Designing a minibinder against a Bilophila phage tail assembly protein

The target is a phage tail assembly protein from Bilophila, or possibly one domain of it. Its site spans strands, helices and loops, and carries both acidic and basic side chains.

Target sequence: MEKTAKIALRYPAQLSDRTLSSITMRRPTVGDMLDYPIKNGGLDEEAALVATLTGLRPEDLRELDMEDYERLQDQLLTFRGQKRPGRDTGERAADAGGEPVPADPVAPAGCAGADA

Starting binder, 93 residues: DEEDFEDEALELYFPDGYKLTVIAYRDENGNIDVSIMFYRRGKPPSYEIFIRMNISYREFKKIKRELERYYRQKSVRKLRRYLKRLKKKAKAR

Computed backbone of the complex, before any changes:
Amino acid sequence: MEKTAKIALRYPAQLSDRTLSSITMRRPTVGDMLDYPIKNGGLDEEAALVATLTGLRPEDLRELDMEDYERLQDQLLTFRGQKRPGRDTGERAADAGGEPVPADPVAPAGCAGADA
Amino acid sequence: DEEDFEDEALELYFPDGYKLTVIAYRDENGNIDVSIMFYRRGKPPSYEIFIRMNISYREFKKIKRELERYYRQKSVRKLRRYLKRLKKKAKAR
């Protein structure tokens, strides 16, 4: 049953009342995307969506290492049937002079416009 | 039935733009780790009520039955009252 996914943290997060070593994320619905729209691509907008999908407060997410947060982003893209360009499939991009890093704060997990 | 439980996600839409979400999963000890989030849609990321608890499957079923009862009644007021009581019990643990 793949209605949820468990993400093991590489860097456990120290919350005020516990240490997190893993995070469980549920699949987003259209309702979730409408309730937590990512209009400007801000990390704060995306974090609100991620928090509700993981049963955490946005404050809790502030304690995560960014590498682990990026793994949550990757999981969200996976649930949406998308793939972050150039991260895990470096075969083709390895000699192309580097893949474009999405430097803008567009965070609707949908930087899907990056063509392979 | 209860041996088959691994996780559950519940989304219930209440009147006046309110939403209740529940994420529950069985932890390594066989208990259920439950997050309950109650908020008014359209103004992220603020939860009006947030509850986290680690409880038995039997206790989770009782809570879920109560939440569904208030959902059938379409009563934000009764739900809010129940959640405030539940939050107090969760802190007393």
């Amino acid at each position: 049953m793949e209605k949820t996914a468990k993400i093991a943290l590489r860097y456990p997060a120290q919350l005020s009342d516990r240490t997190l070593s893993s995070i469980t994320m549920r699949r987003p619905t259209v309702g979730d995307m409408l309730d937590y729209p990512i209009k400007n691509g801000g990390l704060d907008e995306e974090a609100a969506l991620v928090a509700t999908l993981t049963g955490l407060r946005p404050e809790d997410l502030r304690e995560l290492d960014m590498e682990d947060y990026e793994r949550l982003q990757d999981q969200l893209l996976t649930f949406r049937g998308q793939k972050r360009p150039g991260r895990d499939t470096g075969e083709r991009a390895a000699d192309a002079g580097g893949e474009p890093v999405p430097a803008d704060p567009v965070a609707p997990a949908g930087c899907a416009g990056a063509d392979a | 039935d209860e041996e088959d439980f691994e996780d559950e996600a519940l989304e219930l839409y209440f009147p006046d733009g309110y939403k209740l979400t529940v994420i529950a999963y069985r932890d390594e000890n066989g208990n259920i780790d439950v997050s309950i989030m109650f908020y008014r849609r359209g103004k992220p990321p603020s939860y009006e009520i947030f509850i986290r608890m680690n409880i038995s499957y039997r206790e989770f079923k009782k809570i879920k039955r109560e939440l569904e009862r208030y959902y059938r009644q379409k009563s934000v007021r009764k739900l809010r009252r129940y959640l405030k009581r539940l939050k107090k019990k969760a802190k007393a643990r």

All structures and outcomes here are model predictions, not experimental findings. Each design is made from the current lead, the best binder so far, and compared with it. Residues are the binder's unless marked as the target's.

1. Q: Loop residue Glu6 has no lasting target contact. With aspartate in its place, does the binder hold on more tightly? A: Seemingly not; its predicted grip stays similar. Asp6 makes no lasting contact either, so shortening this acid probably changes little. The starting binder remains the current lead.

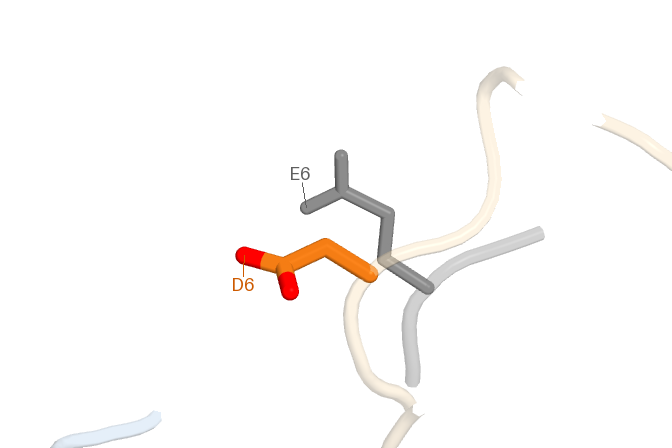
Aspartate (orange) in place of Glu6 (gray), with no target residue, blue in other close-ups, near enough to draw. In every panel, a dashed line is a polar contact in that particular model; a bond that most other predictions lack is treated as absent in the text.

2. Q: Thr21 grazes target Arg26 and Thr52, and Ser35 hydrogen-bonds to the backbone of target Gly55. Do glutamate in place of Thr21 and lysine in place of Ser35 leave binding unchanged? A: No, predicted binding goes down. No reliable pose emerges, so contacts cannot explain why, though long charged side chains may fit poorly here.

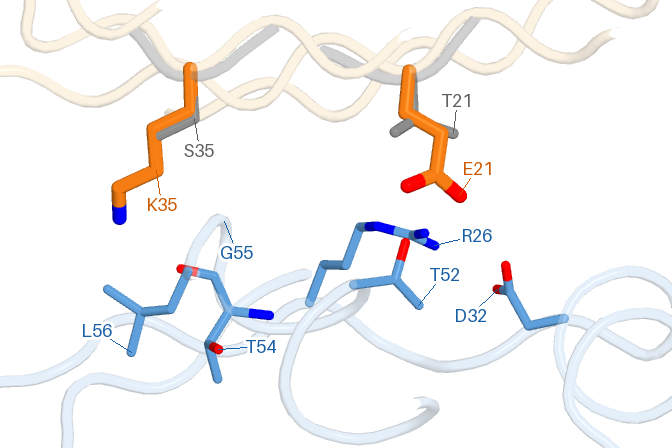
Glu21 and Lys35 overlaid on the earlier pose, near target Arg26, Thr52 and Gly55.

3. Q: Asp7, on the first strand, hydrogen-bonds to target Thr4 and rests against it. Were the binder to carry alanine in its place, how would it fare? A: Likely better, and this becomes the current lead. Ala7 still touches target Thr4. The lost hydrogen bond may not have repaid the cost of stripping water from a charged group.

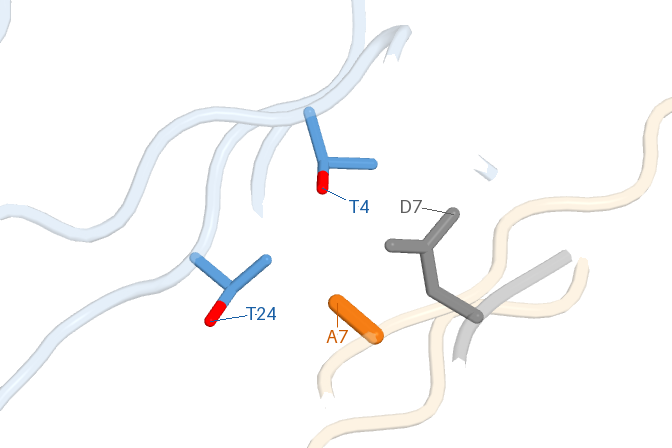
Alanine in place of Asp7, beside target Thr4 and Thr24.

4. Q: First-strand Glu11 forms a salt bridge with target Arg26 but lies near target Asp32; loop residue Pro44 has no stable contact. Are valine in place of Glu11 and glycine in place of Pro44 likely to harm binding? A: No, they are predicted to help, and both are kept. Val11 leans on target Arg26, Gly44 brushes target Tyr36, and Met37 and Tyr47 now pack against target Thr52. Less repulsion between acids or a more flexible loop could be responsible.

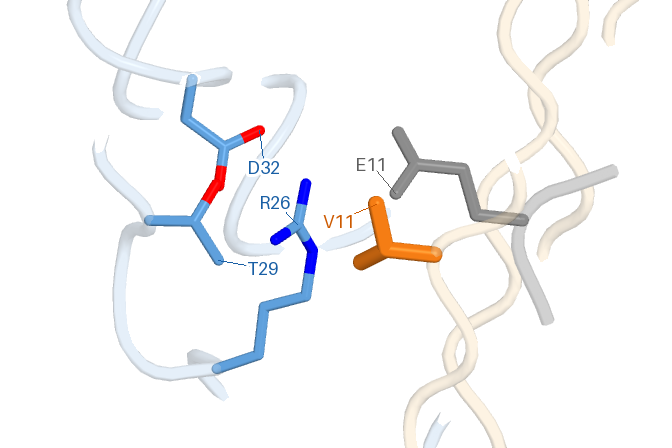
Valine in place of Glu11, with target Arg26, Thr29 and Asp32.

5. Q: First-strand Leu10 has no lasting contact, and loop residue Glu28 just reaches target Ser21. Is binding worse or better with asparagine in place of Leu10 and arginine in place of Glu28? A: Worse, by prediction. Neither new residue engages the target, so contacts explain little. Losing leucine may weaken the binder's own fold.

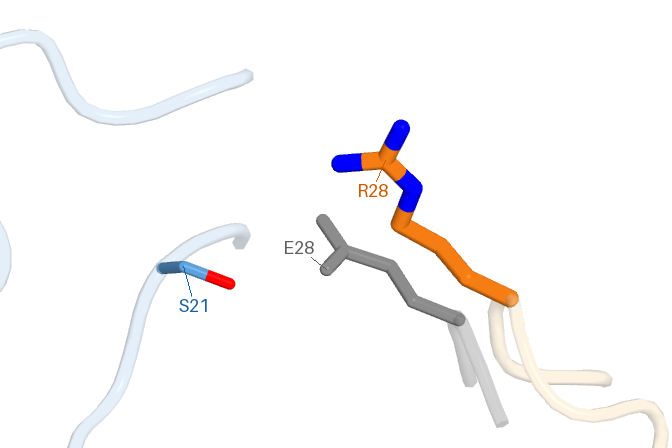
Arginine in place of Glu28, near target Ser21.

6. Q: First-strand Glu8 has no regular target partner, while Glu28 grazes target Ser21. With methionine in place of Glu8 and leucine in place of Glu28, does the binder hold on more tightly? A: Seemingly not; its predicted grip loosens greatly. The binder cannot be placed reliably, leaving the cause unclear.

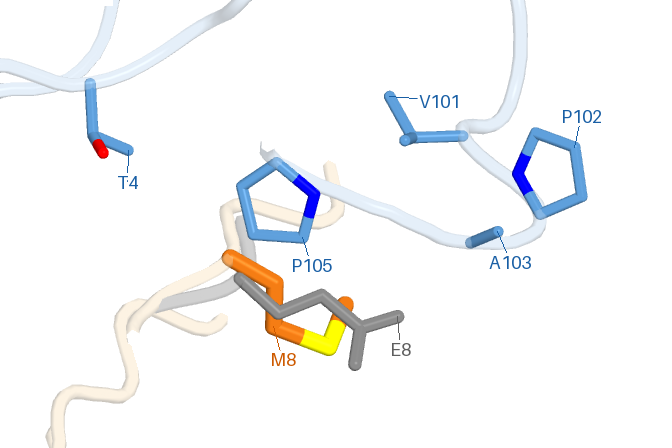
Methionine in place of Glu8, overlaid on the earlier pose near target Thr4, Val101 and Pro102.

7. Q: Second-strand Ile23 lies against target Arg26, Leu53 and Thr54, and third-strand Asp33 forms a salt bridge with target Arg18. Do glutamate in place of Ile23 and leucine in place of Asp33 leave binding unchanged? A: No, predicted binding falls sharply. There is no trustworthy pose, but burying a charge and removing a salt bridge are both plausible costs.

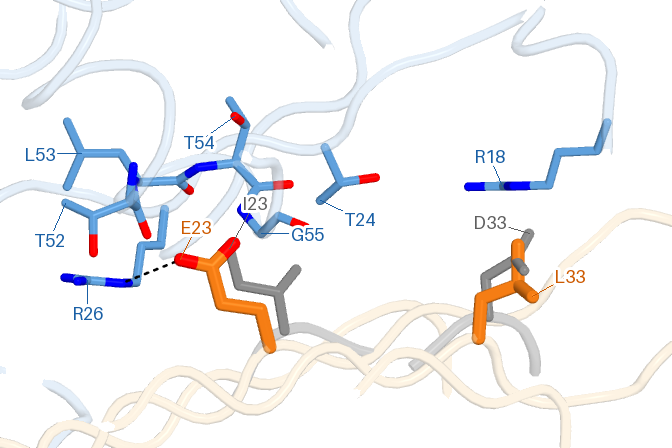
Glu23 and Leu33 with target Arg18, Arg26, Leu53 and Thr54.

8. Q: Second-strand Tyr25 rests on target Thr24, and Glu28 skims target Ser21. Were the binder to carry isoleucine in place of Tyr25 and aspartate in place of Glu28, how would it fare? A: Likely worse than the current lead. Ile25 still meets target Thr24 and Asp28 gains a salt bridge with target Lys6, so the contacts do not account for the decline.

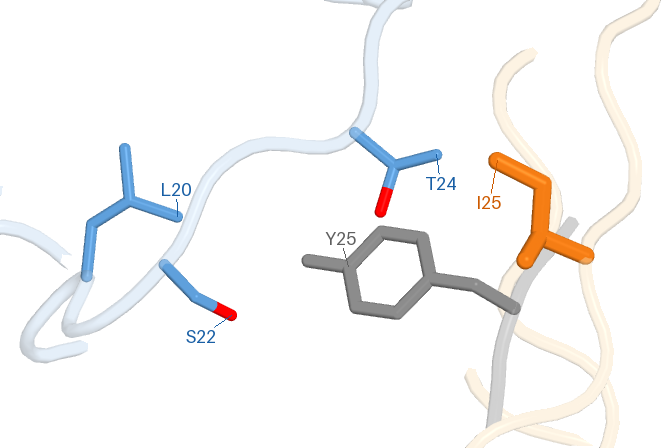
Isoleucine in place of Tyr25, beside target Leu20, Ser22 and Thr24.

9. Q: Ala7 touches target Thr4. Fourth-strand Arg52 forms salt bridges with target Asp17 and Asp60, close to the like charges of target Arg18 and Arg57. Are serine in place of Ala7 and glutamate in place of Arg52 likely to harm binding? A: Yes, harm is predicted. Ser7 hydrogen-bonds to target Thr4. Glu52 pairs with target Arg18 but sits near target Asp60, and Asp33 loses its own salt bridge. The charge reversal may sacrifice more than it gains.

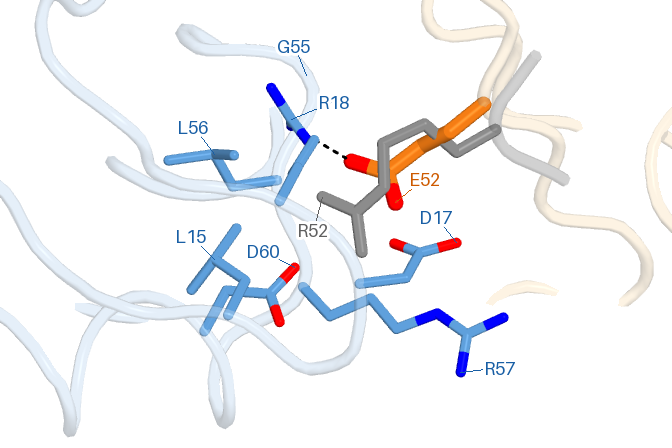
Glutamate in place of Arg52, among target Asp17, Arg18, Arg57 and Asp60.

10. Q: On the second strand, Thr21 only brushes target Arg26 and Thr52, while Tyr25 rests on target Thr24. Is binding worse or better with asparagine in place of Thr21 and glutamine in place of Tyr25? A: Better, by prediction, and both join the current lead. Asn21 hydrogen-bonds to target Arg26 and Thr52, and Gln25 to the side chain and backbone of target Thr24, although Ala7 leaves target Thr4. Amides both donate and accept hydrogen bonds, which probably suits this polar surface.

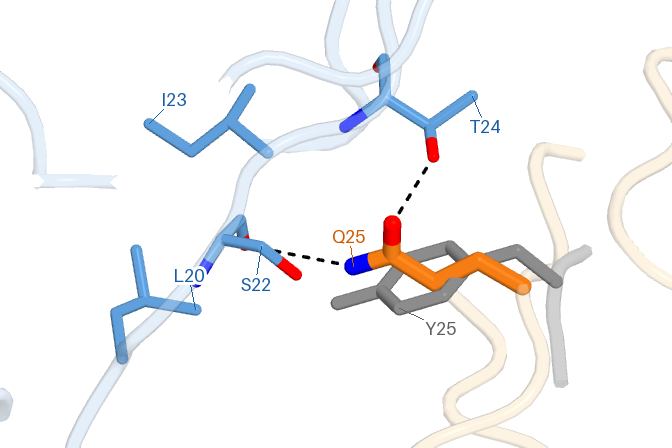
Glutamine in place of Tyr25, beside target Ser22, Ile23 and Thr24.

11. Q: Fourth-strand Met53 makes slight contact with target Arg18. With lysine in its place, does the binder hold on more tightly? A: Seemingly not; its predicted grip is far looser. Lys53 forms a salt bridge with target Asp17 and Ile49 meets target Arg57, but Tyr47 loses that arginine and its hydrogen bonds to the backbone of target Thr52 and Leu56. The new pairing may pull the binder out of position.

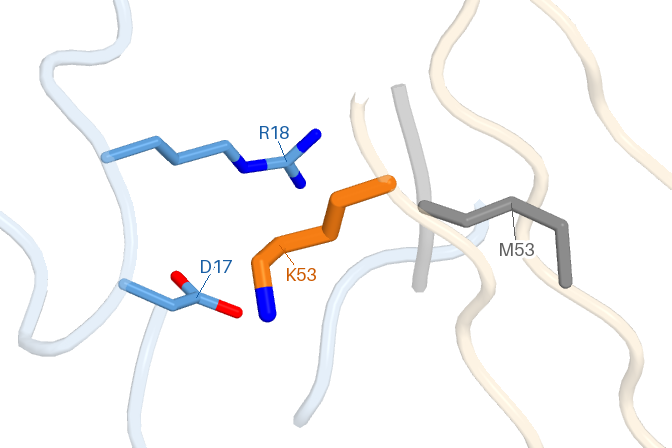
Lysine in place of Met53, with target Asp17 and Arg18.

12. Q: On the third strand, Ser35 hydrogen-bonds to the backbone of target Gly55, and Met37 lies against target Thr52 and Gly55. Do asparagine in place of Ser35 and glutamine in place of Met37 leave binding unchanged? A: No, predicted binding goes up, and both are kept. Each covers target Gly55, and Gln37 hydrogen-bonds to target Thr52 and the backbone of target Ala51 and Leu56. The backbone of binder Arg26 also bonds to target Lys6. These gains probably outweigh the bond that Asn21 and Tyr47 each lose to target Thr52.

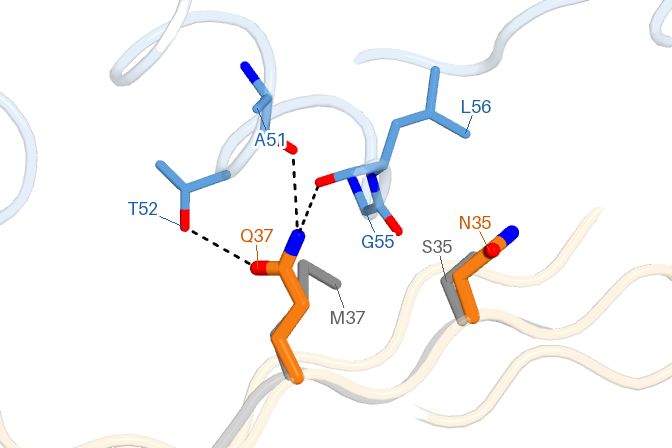
Asn35 and Gln37 with target Ala51, Thr52, Gly55 and Leu56.

13. Q: Ile23 touches target Thr24, Arg26, Thr54 and Gly55, and Gln37 bonds to target Ala51, Thr52 and Leu56. Were the binder to carry valine in place of Ile23 and aspartate in place of Gln37, how would it fare? A: Likely worse than the current lead. Val23 no longer reaches target Arg26, Asp37 has no lasting contact, and Tyr39 and Tyr47 lose hydrogen bonds. Both replacements may be too short.

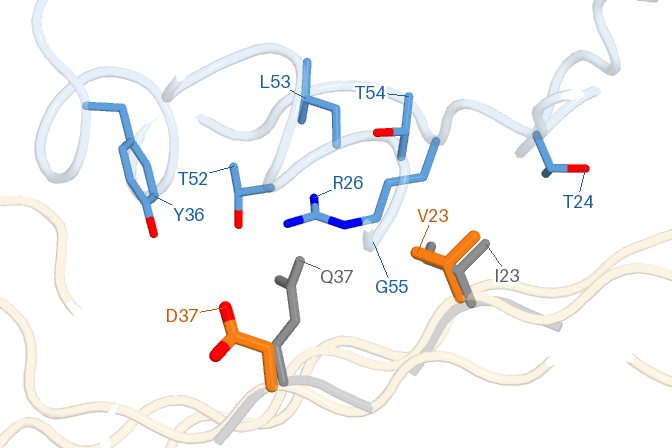
Val23 and Asp37 with target Thr24, Arg26, Thr52 and Gly55.

14. Q: Ala7 now touches target Thr24, and second-strand Lys19 pairs with target Asp32 near target Arg26. Are leucine in place of Ala7 and aspartate in place of Lys19 likely to harm binding? A: Yes, severe harm is predicted. Leu7 reaches target Thr4 and Thr24, Asp19 sits near target Asp35, and hydrogen bonds to target Lys6 and Thr52 disappear. Trading a salt bridge for repulsion may hurt, as may leucine's bulk.

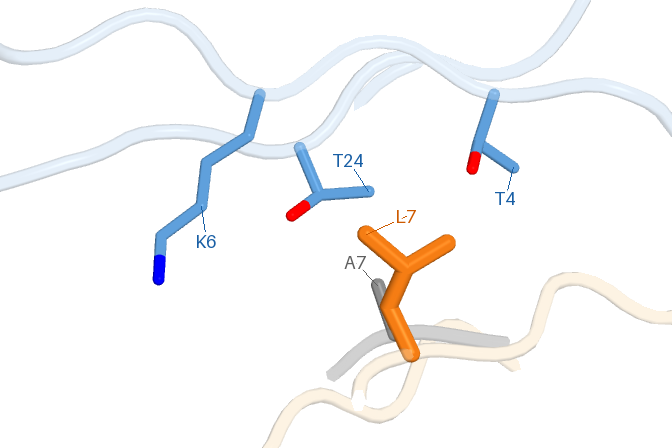
Leucine in place of Ala7, with target Thr4, Lys6 and Thr24.

15. Q: The Gly44 backbone hydrogen-bonds to target Tyr36, and Pro45 sits against target Ala48 and Pro58. Is binding worse or better with isoleucine in place of Gly44 and leucine in place of Pro45? A: Far worse, by prediction. Both new side chains touch target Tyr36 and Leu45 retains target Ala48, but the hydrogen bond and the contact with target Pro58 are gone. The loop may depend on backbone shapes that glycine and proline favor.

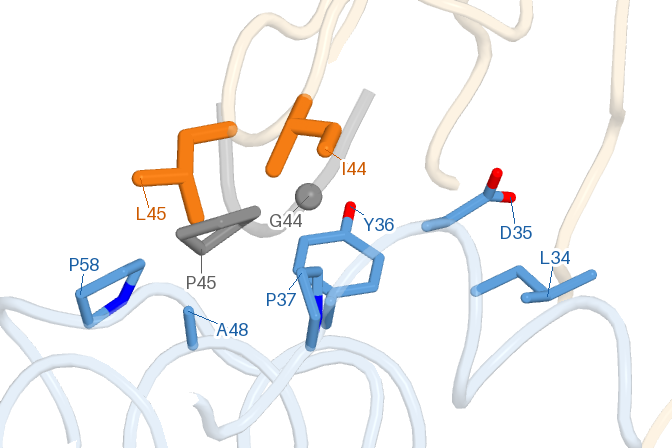
Ile44 and Leu45 with target Tyr36, Ala48 and Pro58.

16. Q: Gln25 hydrogen-bonds to target Ser22 and Thr24, and Gln37 to target Ala51, Thr52 and Leu56. With methionine in place of Gln25 and phenylalanine in place of Gln37, does the binder hold on more tightly? A: Seemingly not; its predicted grip weakens greatly. Met25 lies along target Ser22 to Thr24, and Phe37 along target Gly55 to Arg57. Neither replaces the hydrogen bonds, so polar target groups are probably left covered but unpaired.

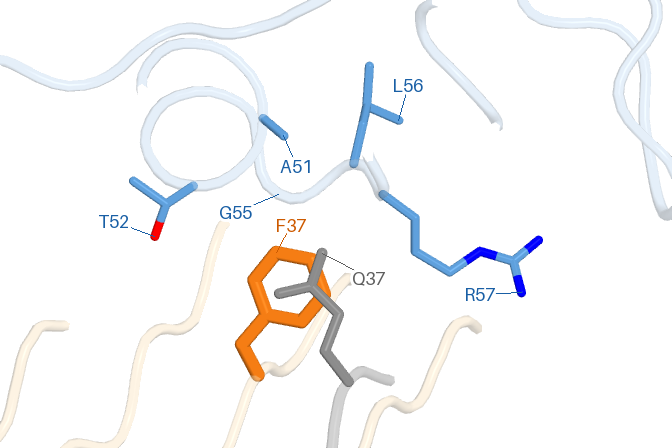
Phenylalanine in place of Gln37, with target Thr52, Gly55, Leu56 and Arg57.

17. Q: Ala7 meets target Thr24, and Pro45 meets target Ala48 and Pro58. Do phenylalanine in place of Ala7 and tryptophan in place of Pro45 leave binding unchanged? A: No, predicted binding drops steeply. Phe7 spreads over target Thr4, Thr24 and Arg26, and Trp45 over target Asp44, Ala47 and Pro58, while Ala9 and Val11 lose target Arg26. Either ring may wedge the surfaces apart.

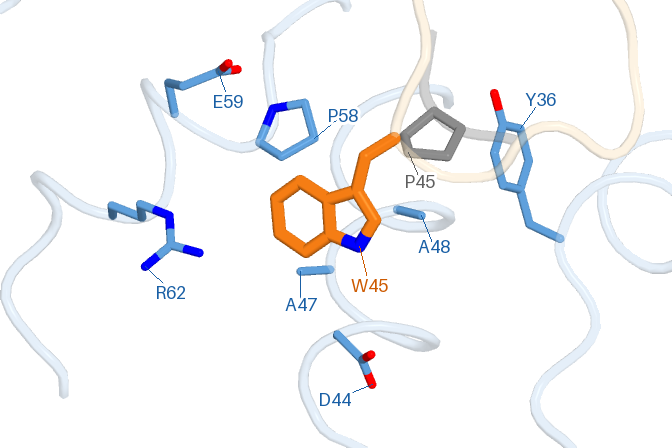
Tryptophan in place of Pro45, with target Asp44, Ala47, Ala48 and Pro58.

The best binder overall is design 12, which carries Ala7, Val11, Asn21, Gln25, Asn35, Gln37 and Gly44. It is predicted to bind far better than the starting binder, with a confidently modelled interface.

Final sequence: DEEDFEAEALVLYFPDGYKLNVIAQRDENGNIDVNIQFYRRGKGPSYEIFIRMNISYREFKKIKRELERYYRQKSVRKLRRYLKRLKKKAKAR

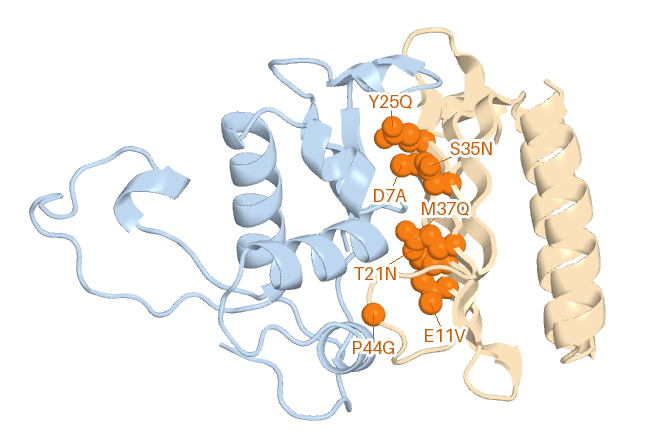
The final complex, with the target pale blue, the binder pale orange and the substituted side chains as orange spheres.

The predictions favor a binder sheet that offers neutral amides to the target's threonines and exposed backbone: Asn21 and Gln37 around target Thr52, Gln25 at target Thr24, and Asn35 over target Gly55. Beside them, they favor modest nonpolar side chains, with Ala7, Ala9, Val11 and Ile23 covering the patch around target Thr24 and Arg26. Gly44 and Pro45 fit the loop against target Tyr36, Ala48 and Pro58, while Tyr39 meets target Tyr36 and Thr52, and Tyr47 and Phe50 meet target Leu56 and Arg57. Charges are best kept matched: Lys19 to target Asp32, Asp33 to target Arg18, and Arg52 to target Asp17 and Asp60.

The predictions disfavor designs with bulk at positions 7, 44 or 45, charges at 21, 23, 35 or 37, nonpolar replacements for the two glutamines, reversed charges at 19 or 52, or lysine at 53. Of these preferences, only alanine over aspartate at 7 and methionine over lysine at 53 rest on single substitutions; the rest are inferred from pairs and modelled contacts.